Biochemist: The target is a DUF3889 domain-containing protein from Bacillaceae, and its site lies mostly on beta strands.

The target sequence is: MKKWWISLFASLVIIYGWNLEKVSFSSYSAQAAKTPDFTAAAKKEAVKVYPLSQVIMAKQIFEQTKKDQSLKQYHLTLAEGQRTIQVIVVIHYKTGTKKVHSVQVHEMK

The starting nanobody is: QVQLQESGGGLVQPGGSLRLSCAASGSISIPDFMGWYRQPPGKQREWVATISLGGSAGYADSVKGRFAISRDNAKNTVYLQMNDLKPEDTAVYYCNAIAGRSLSWGQGTQVTVSS

Here is the predicted structure of the unmutated complex.
Amino acid sequence: MKKWWISLFASLVIIYGWNLEKVSFSSYSAQAAKTPDFTAAAKKEAVKVYPLSQVIMAKQIFEQTKKDQSLKQYHLTLAEGQRTIQVIVVIHYKTGTKKVHSVQVHEMK
Amino acid sequence: QVQLQESGGGLVQPGGSLRLSCAASGSISIPDFMGWYRQPPGKQREWVATISLGGSAGYADSVKGRFAISRDNAKNTVYLQMNDLKPEDTAVYYCNAIAGRSLSWGQGTQVTVSS
């Protein structure tokens, strides 16, 4: 790769354009309490349970914030060959941190 | 093992209301979370609402302001009040419960909103 650090700010923006767009729009306003994003952890744990699968959709569906412990739930769709697998991933974590206490993967039957 | 039974589905005109109920039985412990999913015709099951043991609730964007989830912990029952119903709300509605490390589903109840 050429060391083209100015190889057009567009190139870098395109790669991170989705994230830049969200970041620019939200502009770091902390009107509501920010909670950690565990989407990557949810995907990783789901693939551990279904190692021949790939995550094709992931969405946070629920969160609960309390003083000491908090929780997030994610709905994931996994592709495994010609079929799809739907799971709910429940992540318990220490409030105000990224410290995960447990991850549960539940198949939607 | 938690067993779930939905009720309250039916046929309703647009703008109408329905109240779904789901009773949990066969469990020694009260479920940590109860909720509702729906499966529209020809589509994958999608999340509608979830309520925690403590009463904290979350909703899908498509139903916020129209649907209200509640639970009666003494009866191990979750309710979904559906107001201002629209044709796109037509689906089989499934109750679920998470108790410890176990996820259970009901059999589903049909909700049909005719235009």

How do they meet?

Structural biologist: Every structure and change in binding here is computed, not measured. Numbering each chain sequentially, binder F33, T50 and S52 cover the patch around target F62 and Q64, while binder Y37, L103 and W105 cover target I88, H106 and M108.

Biochemist: What does N96->F/G100->N/R101->K in CDR3 do?

Structural biologist: It ranks higher and becomes the baseline. F96 and N100 make no steady contact, but K101 settles against target Q104, and framework Y37 gains packing and a hydrogen bond with target H75. This candidate alone cannot apportion the credit.

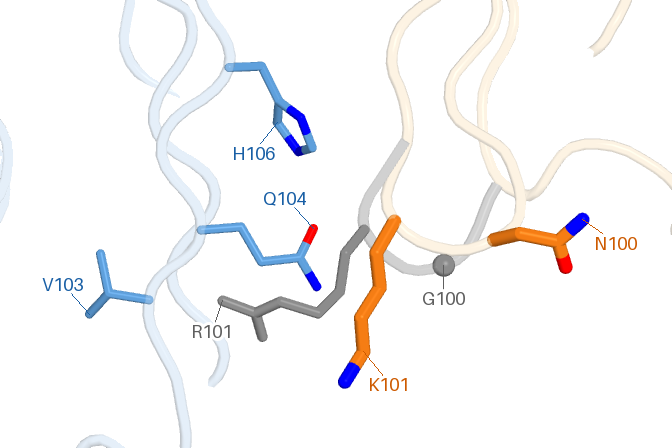
R101->K and G100->N near target V103, Q104 and H106, with old side chains gray, new ones orange and target residues blue. Dashes in these pictures mark polar contacts in a single prediction; the discussion ignores those that don't recur across predictions.

Biochemist: And T50->I in CDR2?

Structural biologist: It scores far below the baseline. Threonine rests on target F62, whereas the mutant has no reliable pose. Perhaps isoleucine is too bulky, or the hydroxyl matters.

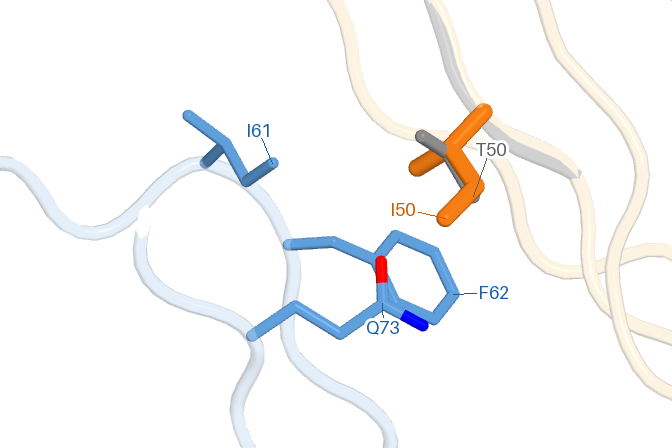
T50->I overlaid on the earlier pose, near target I61, F62 and Q73.

Biochemist: What about I98->Q in CDR3?

Structural biologist: It ranks far lower. Packing on target H106 gives way to a hydrogen bond with target Q73, and binder L103 leaves target M108. New contacts apparently cannot replace that nonpolar fit.

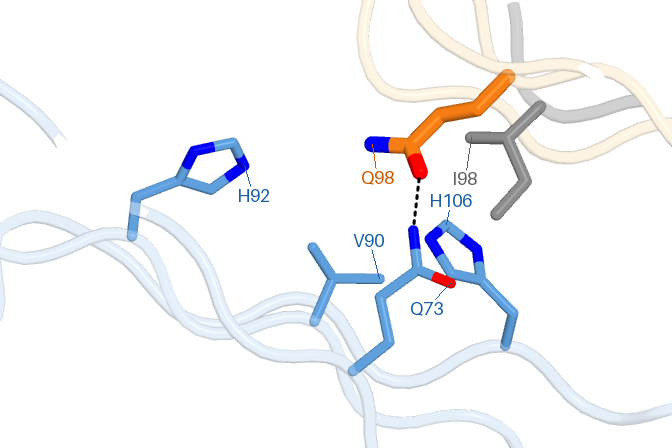
I98->Q with target Q73, V90, H92 and H106.

Biochemist: How does T50->W/K101->L fare?

Structural biologist: It underperforms badly in silico. The old residues lean on target F62 and Q104 respectively; the candidate cannot be placed confidently. Tryptophan may crowd the interface, though either mutation could be responsible.

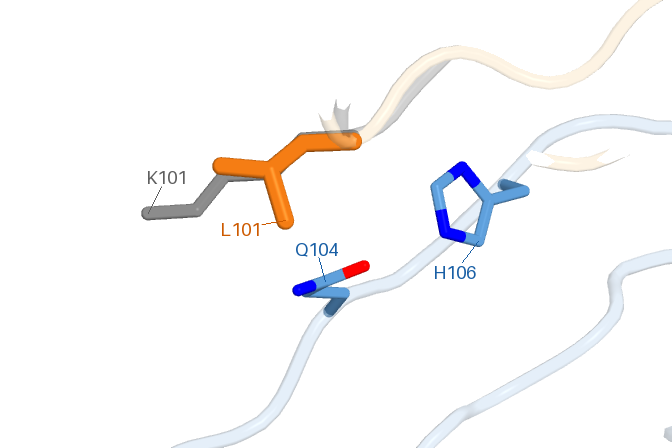
K101->L overlaid on the earlier pose, near target Q104 and H106.

Biochemist: And S56->L in CDR2?

Structural biologist: That ranks lower. Serine only grazes target F62 and Q64. Leucine packs against that glutamine, but binder I98 loses target H106, suggesting that the longer side chain shifts the fit.

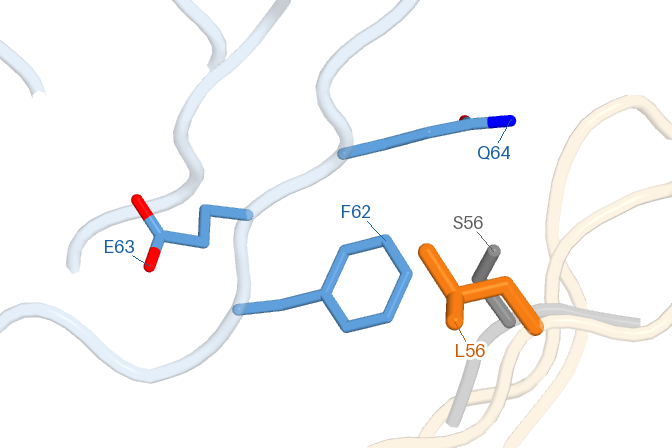
S56->L beside target F62, E63 and Q64.

Biochemist: What about S56->T?

Structural biologist: It scores above the baseline and is kept. Threonine turns serine's glancing contacts into packing on target F62 and Q64. Its extra methyl probably fills a small gap while the hydroxyl remains available.

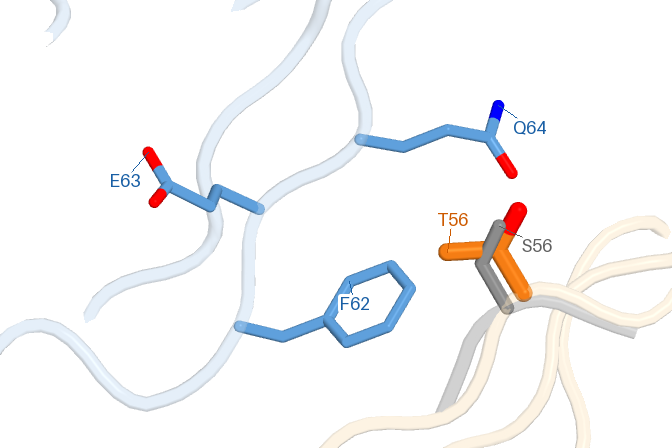
S56->T beside target F62, E63 and Q64.

Biochemist: What happens with N100->G/K101->R, restoring the starting residues?

Structural biologist: It ranks higher and carries forward. G100 brushes target Q104 and H106, where asparagine has no steady contact, and R101 swaps lysine's packing on target Q104 for a faint touch on target H106. These contacts don't explain the gain.

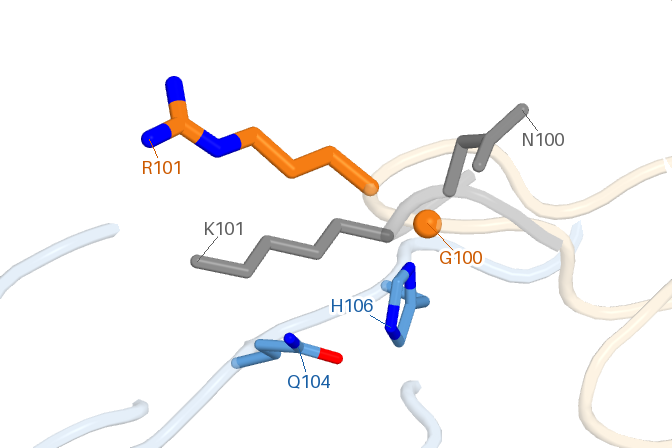
K101->R and N100->G near target Q104 and H106.

Biochemist: And S52->M in CDR2?

Structural biologist: The candidate scores far below the baseline. Methionine lies against target F62, Q64 and L71 but gives up serine's hydrogen bond to that glutamine. A small polar group seems to matter more here than added packing.

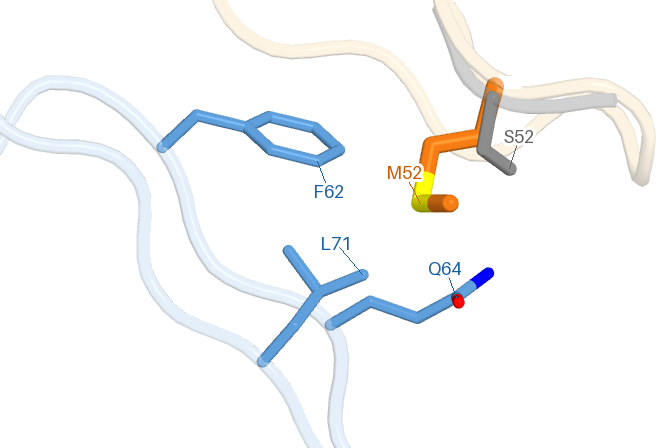
S52->M among target F62, Q64 and L71.

Biochemist: How about G58->P/R101->N/S102->Y, across CDR2 and CDR3?

Structural biologist: It ranks far lower. In the baseline, G58 skims target F62, and the other two skim target H106. No dependable pose emerges afterward. Proline might strain the backbone, but its effect isn't isolated.

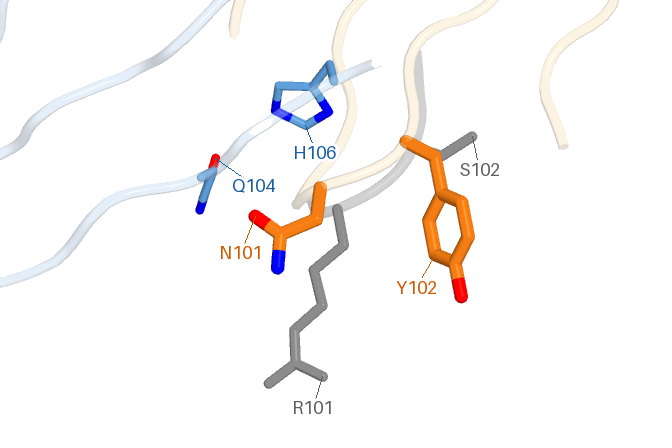
R101->N and S102->Y overlaid on the earlier pose, near target Q104 and H106.

Biochemist: What does I98->V do?

Structural biologist: It underperforms heavily in silico. Valine, one carbon smaller, loses the packing on target H106 and hardly reaches target Q73. Binder Y37 and T56 also lose hydrogen bonds to target H75 and Q64 respectively, so isoleucine may help seat the whole interface.

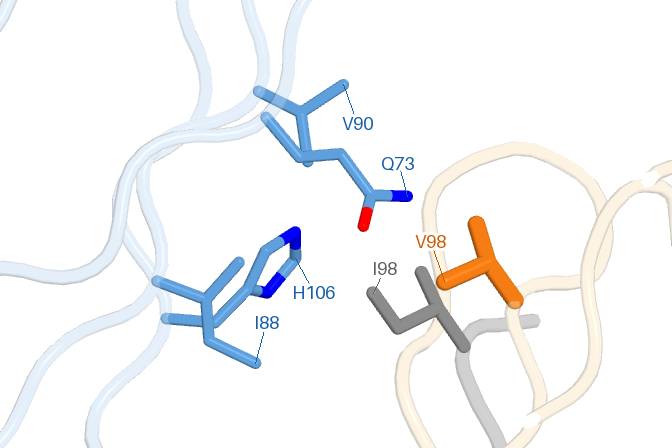
I98->V with target Q73, I88, V90 and H106.

Biochemist: And S52->G/T56->L?

Structural biologist: That pair scores far below the baseline. Both positions lose their hydrogen bonds to target Q64. Glycine merely grazes target F62, and leucine target F62 and E63. Neither has a hydroxyl to offer the glutamine's amide, which plausibly explains the drop.

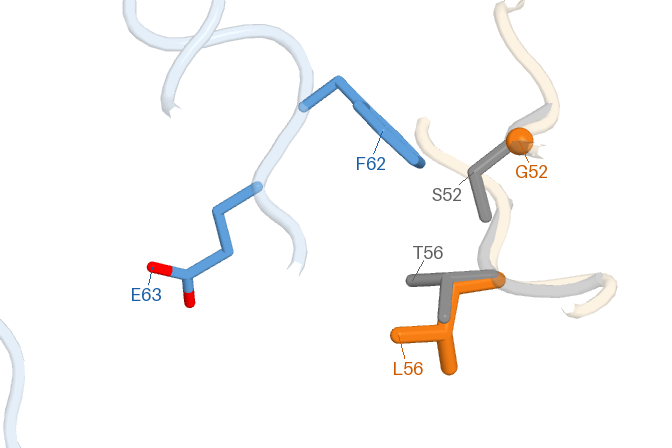
T56->L and S52->G near target F62 and E63, with the old binder overlaid on the new pose.

Biochemist: What about F33->Y/S52->G/R101->P, one in each CDR?

Structural biologist: It ranks lower. Y33 keeps phenylalanine's contacts with target F62 and L71 and adds target Q64, but binder positions 52 and 56 stop hydrogen bonding to that glutamine. P101, like arginine, stays peripheral. Binder I98 and L103 also lose packing, so the cost may be shared.

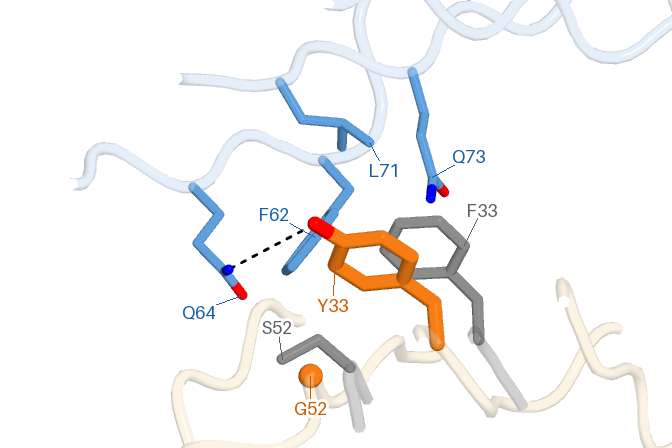
F33->Y and S52->G with target F62, Q64, L71 and Q73.

Biochemist: How does L53->K/T56->S/L103->P compare?

Structural biologist: It scores far below the baseline, with no trustworthy pose. Beforehand, L53 in CDR2 has no steady contact, T56 holds target F62 and Q64, and L103 in CDR3 covers target I88, H106 and M108. Proline could distort CDR3, though any of the mutations may contribute.

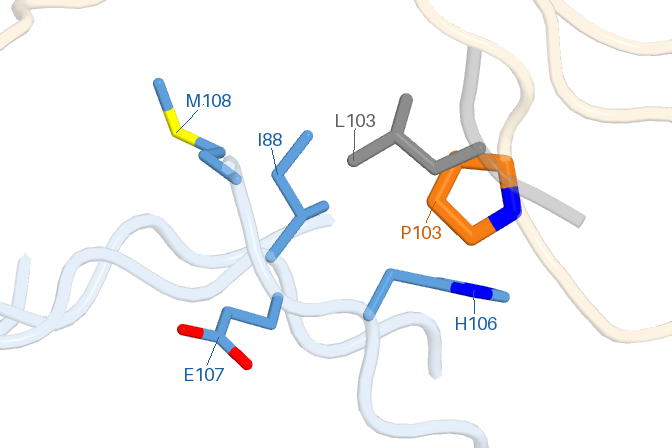
L103->P near target I88, H106, E107 and M108.

Biochemist: And F33->D/T56->I?

Structural biologist: It underperforms in silico. Aspartate trades the ring's packing on target F62 and L71 for a hydrogen bond to target Q73. I56 still touches target Q64 but loses that hydrogen bond and target F62. Uncovering this hydrophobic patch is a likely cost.

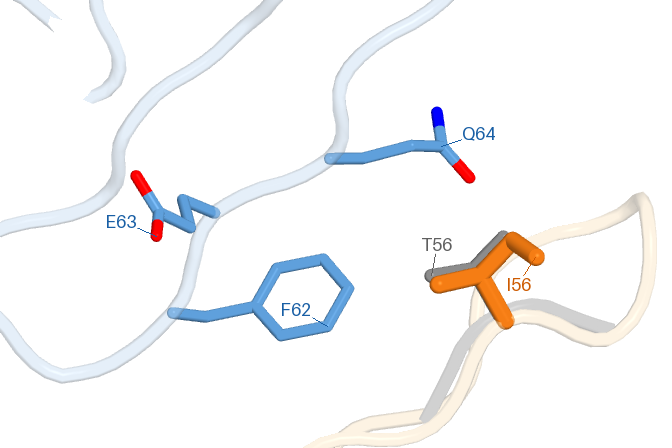
T56->I beside target F62, E63 and Q64.

Biochemist: What about L103->S?

Structural biologist: It outperforms the baseline in silico and replaces it. Serine gives up leucine's contacts with target I88 and M108, but stays against target H106 and hydrogen bonds to it. Binder F96, I98 and W105 now reach target I88, perhaps because the smaller residue makes room.

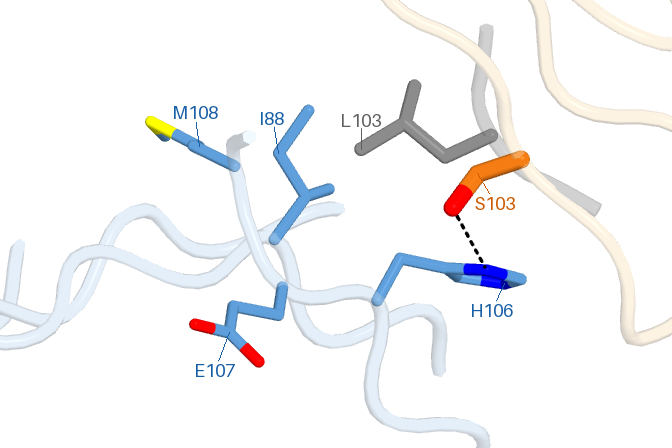
L103->S near target I88, H106, E107 and M108.

Biochemist: And S52->Y/T56->S/I98->L?

Structural biologist: It ranks far lower. Y52 replaces the hydrogen bond to target Q64 with packing on target F62, Q64 and L71, apparently displacing binder F33 from that patch. S56 trades packing for a hydrogen bond to target Q64. L98 keeps target H106 but exchanges target I88 for V90.

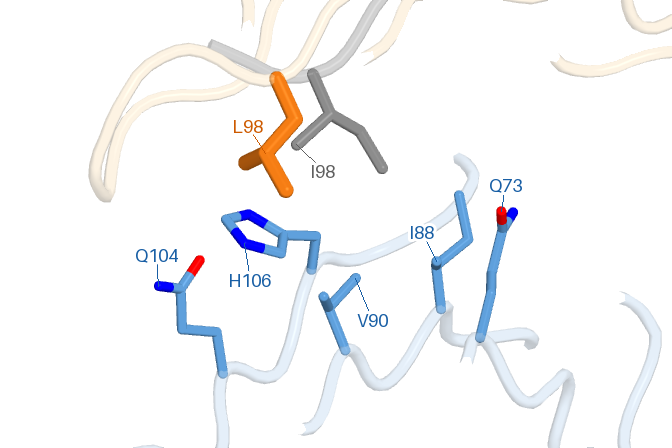
I98->L with target Q73, I88, V90, Q104 and H106.

Biochemist: Which design ranks highest overall?

Structural biologist: The one carrying S56->T/N96->F/L103->S, which scores far above the start and has a confidently predicted interface.

Its sequence is: QVQLQESGGGLVQPGGSLRLSCAASGSISIPDFMGWYRQPPGKQREWVATISLGGTAGYADSVKGRFAISRDNAKNTVYLQMNDLKPEDTAVYYCFAIAGRSSSWGQGTQVTVSS

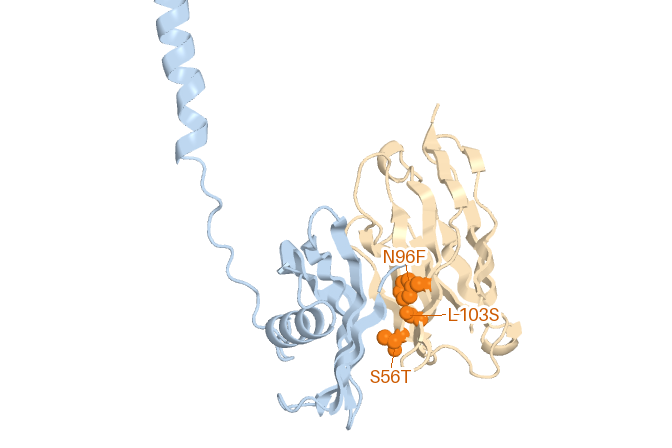
The final complex, target pale blue and binder pale orange, with side chains that differ from the start as orange spheres.

Biochemist: So what does this target want from a binder?

Structural biologist: Around target F62, Q64 and L71, the predictions favor an aromatic ring at binder position 33 surrounded by small hydroxyl residues: T50 and T56 for packing, and S52 for its hydrogen bond. Binder W47 covers nearby target I61.

Around target I88, H106 and M108, they favor a hydrophobic cluster of binder Y37, F96, I98 and W105, with the small, polar S103 beside it. Binder Y37 also hydrogen bonds to target H75, and binder R45 to target Q86 and K109.

They argue against bulk at binder positions 50 and 52, leucine at 56, and shortening I98 or making it polar. Candidates with new prolines also rank lower, though always alongside other mutations. Extra contacts at one position often accompany weaker predicted binding when an existing hydrogen bond or packing elsewhere is lost.